# Substitutions in a minibinder against a TRM5/TYW2-like protein

The target was a TRM5/TYW2-like methyltransferase domain-containing protein from Roseobacteraceae.

Target sequence: MTDLANTAQPSIKSRGLRFPKAAFMTPAMRTALRKDTYENTLVTACNRTALPEDTVLDIGAGIGAVSATLAKQQNVKMVHAVEANPELATYLTNMFALNGIENASVISGALGKRKSTVDFHLRKNPALSSLVARDDSPAGTVEKIEVQNAKTLMKELSPTVVVIDIQGSEADLIPDLDLSGLRAAVVKLHPKWIGPEGVNAVFAAMMEAGLNYNARGSNGKVVSFRRTWPTA

Starting binder sequence: MALRELRTADPRVVIFQDPRVGSLVLRREEDGFDIVETQPLSPDDADAGLTQEERTEANREFVRGLQEYLERRAA

Computed backbone of the complex, before any changes:
Amino acid sequence: MTDLANTAQPSIKSRGLRFPKAAFMTPAMRTALRKDTYENTLVTACNRTALPEDTVLDIGAGIGAVSATLAKQQNVKMVHAVEANPELATYLTNMFALNGIENASVISGALGKRKSTVDFHLRKNPALSSLVARDDSPAGTVEKIEVQNAKTLMKELSPTVVVIDIQGSEADLIPDLDLSGLRAAVVKLHPKWIGPEGVNAVFAAMMEAGLNYNARGSNGKVVSFRRTWPTA
Amino acid sequence: MALRELRTADPRVVIFQDPRVGSLVLRREEDGFDIVETQPLSPDDADAGLTQEERTEANREFVRGLQEYLERRAA
Repeated sequence: MTDLANTAQPSIKSRGLRFPKAAFMTPAMRTALRKDTYENTLVTACNRTALPEDTVLDIGAGIGAVSATLAKQQNVKMVHAVEANPELATYLTNMFALNGIENASVISGALGKRKSTVDFHLRKNPALSSLVARDDSPAGTVEKIEVQNAKTLMKELSPTVVVIDIQGSEADLIPDLDLSGLRAAVVKLHPKWIGPEGVNAVFAAMMEAGLNYNARGSNGKVVSFRRTWPTA
Repeated sequence: MALRELRTADPRVVIFQDPRVGSLVLRREEDGFDIVETQPLSPDDADAGLTQEERTEANREFVRGLQEYLERRAA
């Protein structure tokens, strides 16, 4: 009977999804999950964007709020959840299984120009873990992680929607992505870390790829882009 | 109508508006910069009466204006 204990694993229900409890969850994270407010702005923008025929690449998937919402509740064709933090990548696999999600996969690692190994700054709040050292969130540990070739991954997966929430690396990553196949993109910007130059680089890359700023789908630092406009 | 860059009573806040696109509200914070609001200026993008090409060009004009502002802030 011990094998059945995994189905009774302690969890927090949030927006109809079950989130396995984990030691890295702060009281604030647990409270936001219980109140159905965890990552609400990003989840809402992604819900407004995704369609059943989409293949979604969720870069910086975290604990899976966006990925699981799109896979289970919007019932998109497929979600590929990319997560650089190895602990969160393992968490995502368990979280998808707990929710009976079969139209999602987990890709552990960062994305970049070439396959390599880099330092990753682990923080007490996993959502603040990043490739970038930051003064307002003291680093706990630095670990080596794999970097996958972003252009190769985009080609292999052929996503139609990309979601990006990667704590200050978005301005470096987005210009390296092949955006030509995207119908839409949702980016949580971090202007404090990427500055006006970084915000400019994100908008420039989207414009060059033919992805228009979609004000209706945006809220604050969560900015939405789309290739074509609704028709009558 | 065209892209407008509006100043407010708070000198750290600027508003970029174009009824063909939407608005962005930008604020300089402590040692940084923030996007504090994004929203459409009309209830439905389809009601703009523009072709796909016209909406795309208006969008490009909006983004270029934003880029010019961001470049000045970087200087």

All structures and binding outcomes described here were predicted computationally, not measured.

## 1. Candidate V21L/Q67L

The V21L/Q67L variant was predicted to bind worse than the starting design and was dropped. Binder strand residue V21 had packed against target Y213, whereas leucine only grazed target A215. In the binder helix, L67 kept contact with target N200 and added F203 and A204, making the lost tyrosine contact the likelier cause.

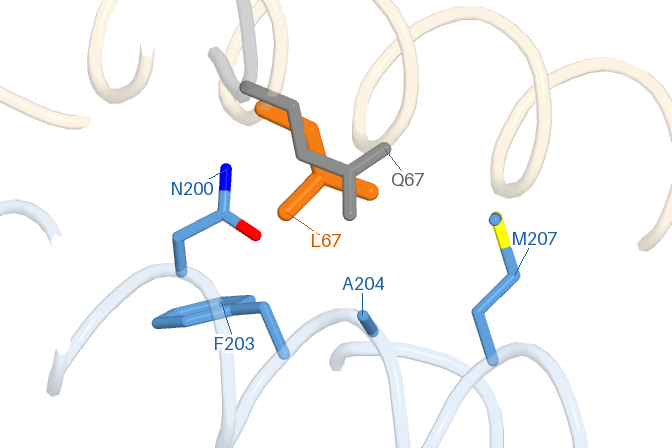
Q67L beside target N200, F203, A204 and M207, with the old side chain gray, the new one orange and target residues blue. Each close-up shows one of several predicted models, with close polar atoms joined by dashes; the description keeps to bonds found in a majority of the models.

## 2. Candidate L24I/A74M

L24I/A74M left modelled binding about as it was and was not adopted. On the binder strand, isoleucine preserved leucine's hydrophobic contact with target Y213. At the helix end, M74 lay against target P196, whereas alanine had met E197.

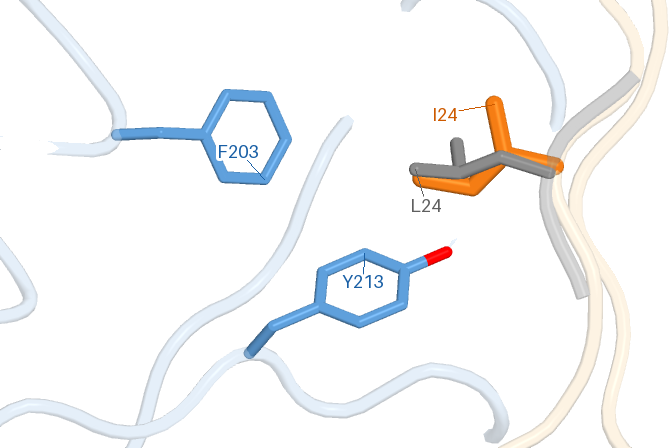
L24I with target F203 and Y213.

## 3. Candidate R55H/L66I

R55H/L66I weakened predicted binding and was rejected. In the binder helix, H55 rested on target W229 as arginine had, but I66 lost leucine's contact with target F203. Isoleucine branches closer to the backbone and may have been the wrong shape to reach that ring.

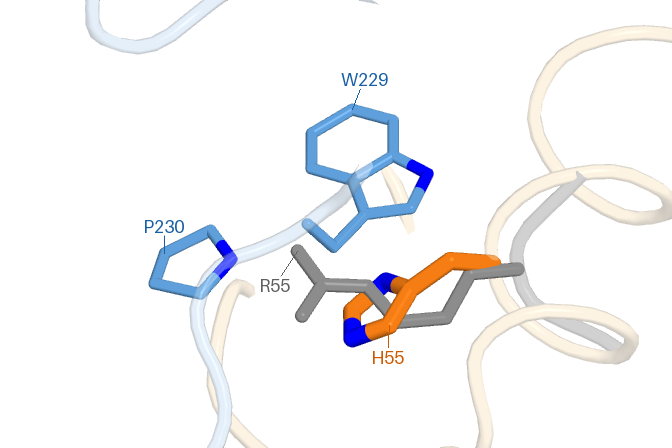
R55H with target W229 and P230.

## 4. Candidate Q52D/R60K

Q52D/R60K in the binder helix was expected to lower affinity and was discarded. Q52 had hydrogen-bonded to the backbone of target W229; the shorter aspartate bonded through its own backbone and retained the packing. K60, like arginine, contacted target M207. These small differences did not clearly explain the decline.

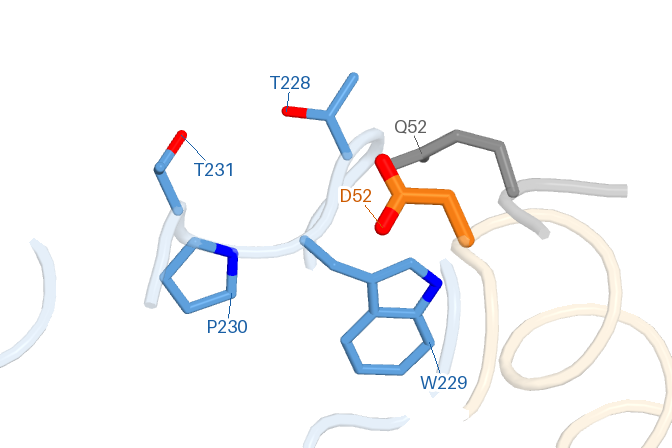
Q52D with target T228, W229, P230 and T231.

## 5. Candidate D44N/L70I

When D44N/L70I was introduced, predicted binding weakened, so the starting design remained the current lead. Binder loop residue D44 had only a marginal contact with target R216 to lose. In the helix, I70 kept target P196 and N200 but lost V199. Binder L24 and F33 also lost target Y213 and P191, respectively, and binder Q67 lost its hydrogen bond to target N200, suggesting a generally looser fit.

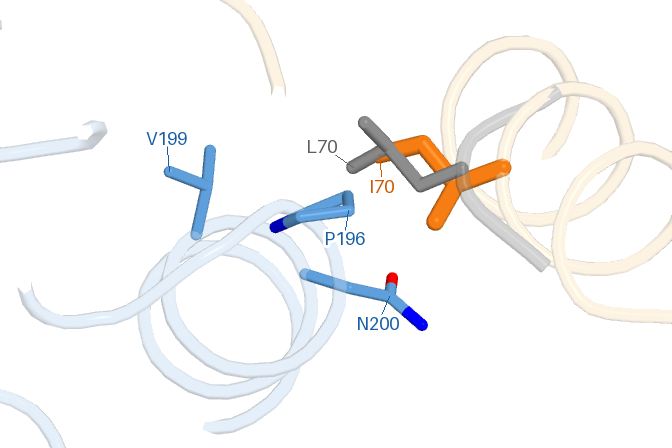
L70I with target P196, V199 and N200.

## 6. Candidate N59S/R73I

The N59S/R73I variant was predicted to bind better and became the current lead. In the binder helix, S59 kept asparagine's hydrogen bond to the target Y213 backbone and its contact with W229, but no longer packed against N212 or Y213. Binder T56 and V63, respectively, took up those contacts, perhaps because serine left more room. I73, like arginine, met target P196. Neither substitution was tested alone.

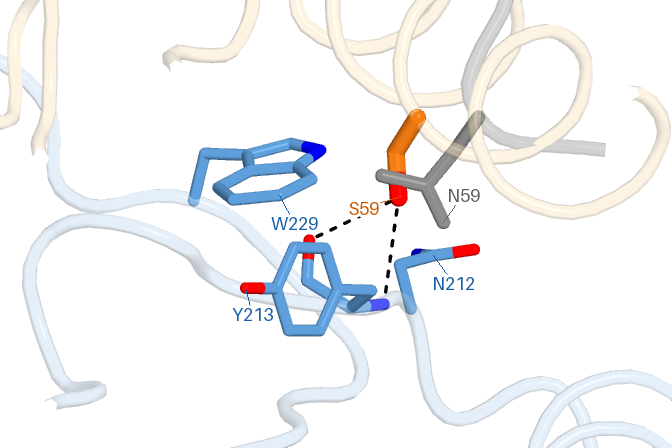
N59S with target N212, Y213 and W229.

## 7. Candidate F33L/T38Q

F33L/T38Q improved predicted binding and was carried forward into the current lead. Both positions lay on one binder strand. Q38 gave up threonine's packing against target A215 and N219, kept its bond to the G220 backbone, and added hydrogen bonds to target Y213 and the V222 backbone. Its longer amide side chain plausibly bridged groups beyond threonine's reach. L33 still covered target P191, P196 and V199 and gained a backbone-to-backbone bond with K192, so either substitution could have contributed.

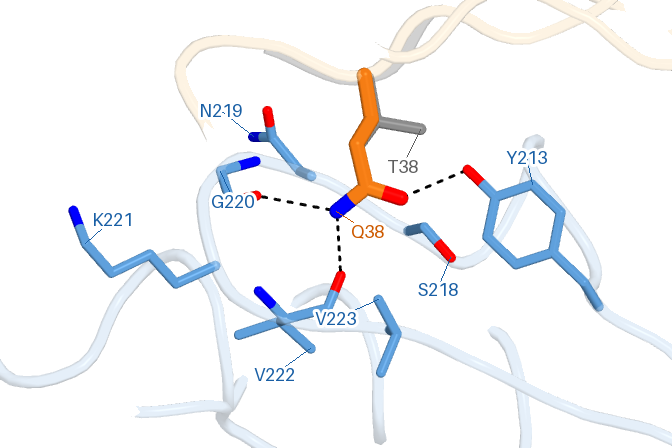
T38Q with target Y213 and S218 through V223.

## 8. Candidate Q52E/R55Q

Q52E/R55Q in the binder helix was expected to leave affinity intact and was not retained. Both new side chains still lay against target W229. Position 52 lost its hydrogen bond to that residue's backbone, apparently at little cost.

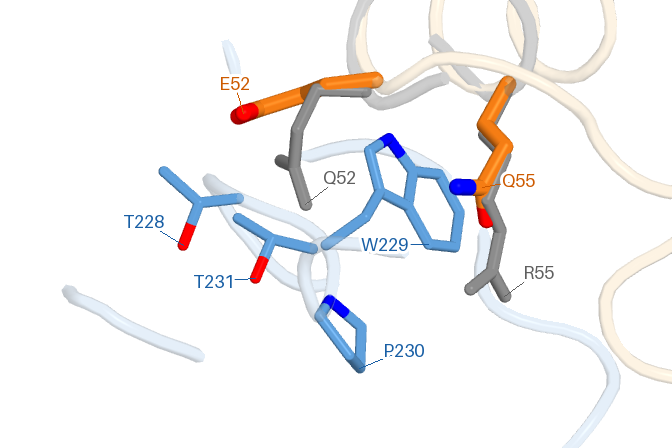
Q52E/R55Q with target T228, W229, P230 and T231.

## 9. Candidate T56I/Q67L

With T56I/Q67L introduced, computed binding was essentially unchanged, and the current lead stood. In the binder helix, I56 exchanged threonine's hydrogen bond to target W229 for packing against N212. L67 bonded to target N200 through its backbone and added contacts with F203 and A204. Nonpolar contacts may have offset the lost side-chain bonds.

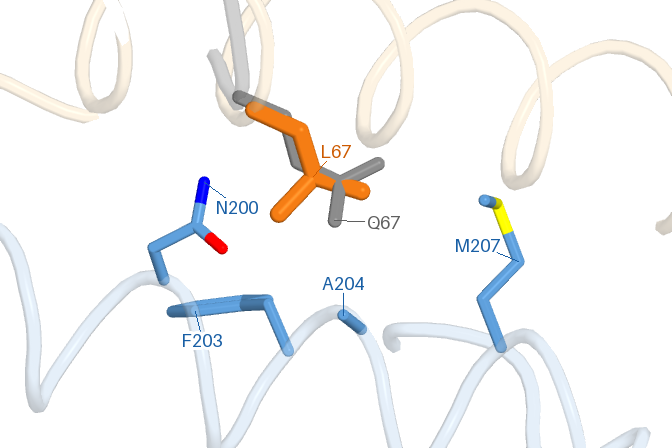
Q67L with target N200, F203, A204 and M207.

## 10. Candidate L24N/D31S

The L24N/D31S variant was predicted to bind far worse and was dropped. Binder loop position 31 only brushed target K192 before and after. Strand residue L24 had lightly touched target F203 and Y213, and asparagine gained a hydrogen bond to Y213. However, binder L33 lost its bond to target K192 and its contact with V199, and binder I35 lost target L189. A polar group at a hydrophobic position may have unsettled the binder's sheet.

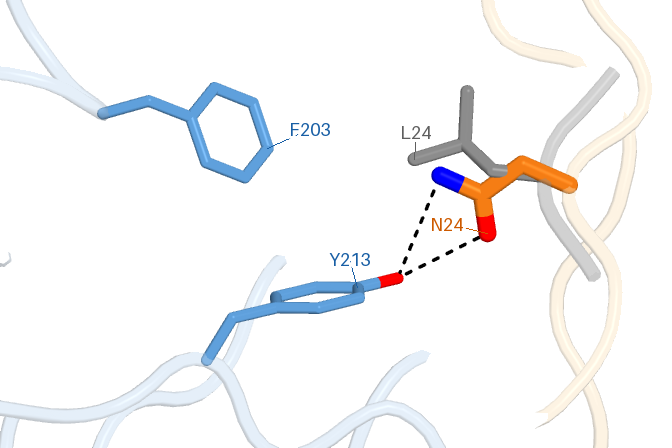
L24N with target F203 and Y213.

## 11. Candidate Q52E/T56I

Q52E/T56I made little difference to modelled binding and was set aside. Binder E52 kept the bond to the target W229 backbone but shifted its packing to T228. Binder I56 replaced a hydrogen bond with packing against target N212 and W229, suggesting that this patch accepted either chemistry.

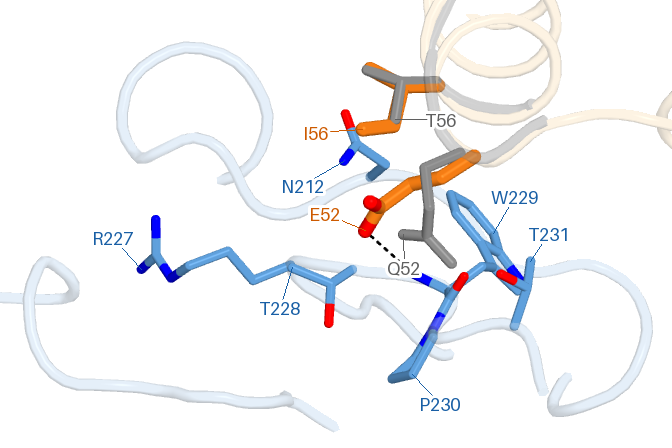
Q52E/T56I with target N212 and R227 through T231.

## 12. Candidate Q52E/Q67L

Q52E/Q67L had no appreciable effect on predicted binding and was not adopted. Binder E52 contacted target W229 without glutamine's hydrogen bond. Binder L67 again reached target F203 and A204, but the broader hydrophobic contact brought no net benefit.

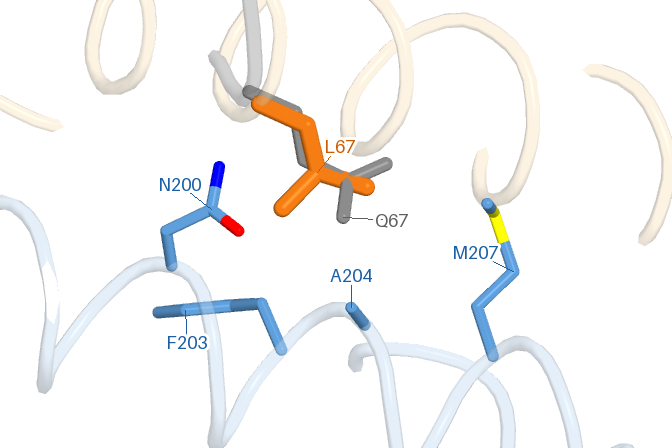
Q67L with target N200, F203, A204 and M207.

## 13. Candidate Q38I/Q52L

Q38I/Q52L in the binder was expected to lower affinity and was rejected. I38 lay along target S218, N219 and G220, but its hydrocarbon side chain could not reproduce glutamine's bonds to target Y213, G220 and V222. L52 also lost its bond to target W229. Because that loss had been tolerated before, position 38 was the more probable cause.

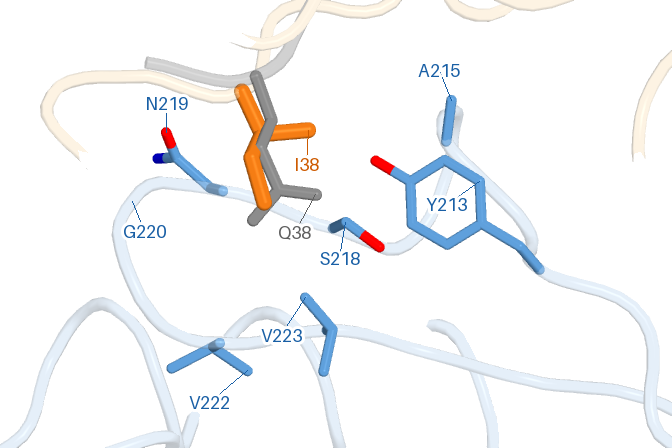
Q38I with target residues including Y213, S218, G220 and V222.

## 14. Candidate R55Q/Q67L

When R55Q/Q67L was introduced, predicted binding stayed about the same, and the current lead was kept. Binder Q55 maintained contact with target W229, suggesting that arginine's charge was dispensable. Binder L67 added target F203 and A204, while binder V63 lost target Y213.

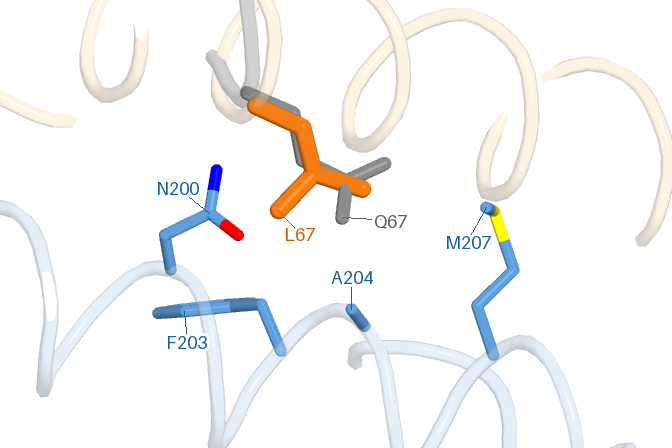
Q67L with target N200, F203, A204 and M207.

## 15. Candidate Q52E/V63T

The Q52E/V63T variant showed neither gain nor loss in predicted binding and was not retained. In the binder helix, T63, similar in shape to valine, kept target F203 and M207 but lost Y213. Binder E52 packed against target T228 and W229 without the former hydrogen bond.

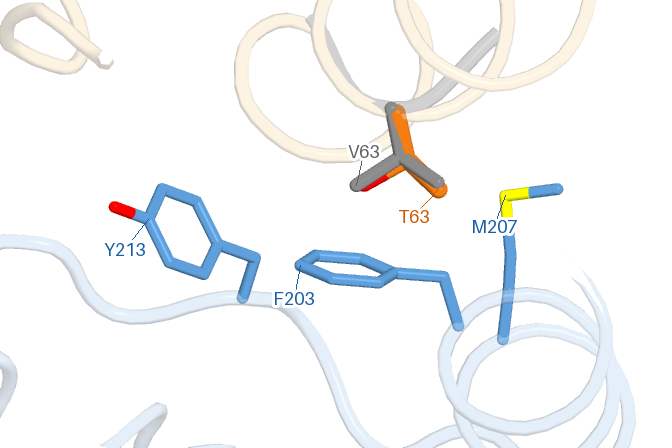
V63T with target F203, M207 and Y213.

## 16. Candidate D45F/Q52N

D45F/Q52N left computed binding much as it was and was set aside. Binder loop residue D45 had formed a salt bridge with target R216; phenylalanine instead met target P230, possibly compensating through ring packing. Binder N52 kept contact with target W229 but lost the hydrogen bond.

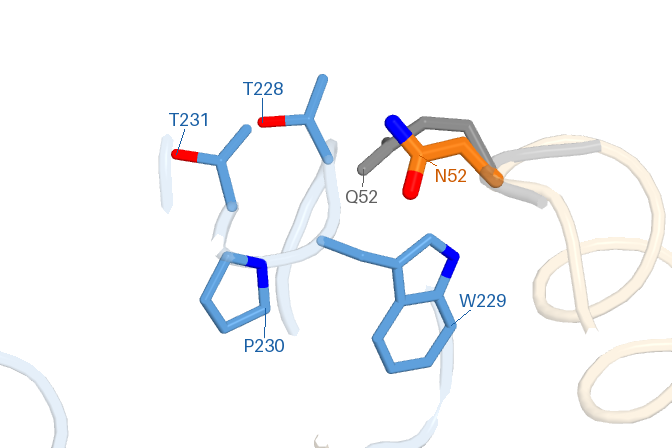
Q52N with target T228, W229, P230 and T231.

## 17. Candidate S42N/R60Q

S42N/R60Q had essentially no effect on predicted binding and was not adopted. Binder loop position 42 lost its hydrogen bonds to target R216. In the helix, R60 had packed against target M207 and bonded to its backbone, whereas Q60 merely skimmed M207 and N212. These polar interactions may have offered little advantage over contact with water.

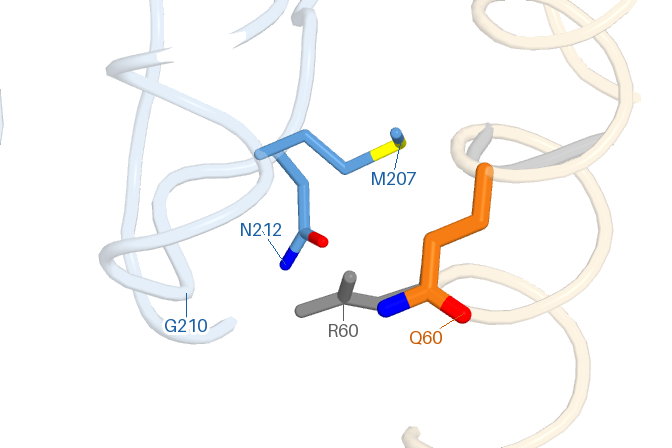
R60Q with target M207, G210 and N212.

## Final design and target preferences

Candidate 7 was the best overall. It carried F33L/T38Q/N59S/R73I, had a confidently modelled interface, and was predicted to bind far better than the starting design.

Final binder sequence: MALRELRTADPRVVIFQDPRVGSLVLRREEDGLDIVEQQPLSPDDADAGLTQEERTEASREFVRGLQEYLERIAA

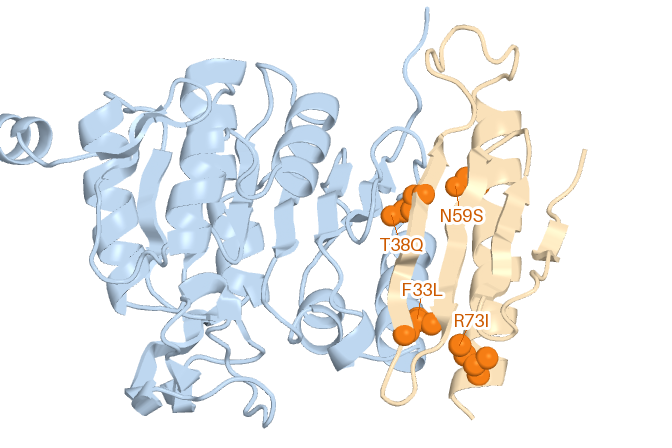
The final complex, with the target pale blue, the binder pale orange and side chains differing from the start as orange spheres.

The predictions favored hydrophobic coverage of the target helix and nearby Y213: binder L33 and L70 on target P196 and V199, binder V63 and L66 on target F203, and binder V21 and F62 on target Y213. They also favored glutamine at binder position 38, bonding to target Y213 and the G220 and V222 backbone, and a small polar residue at binder position 59. Both arrived with partners, L33 and I73 respectively, so individual credit remained uncertain.

Binder positions 52, 55 and 56, around target W229, accepted several side chains without predicted gain, and polar contacts from binder positions 42, 45, 60 and 67 appeared replaceable. As inferred from paired substitutions, the predictions disfavored a polar residue at binder position 24, a nonpolar one at 38, leucine at 21, and isoleucine in place of leucine at 66 or 70.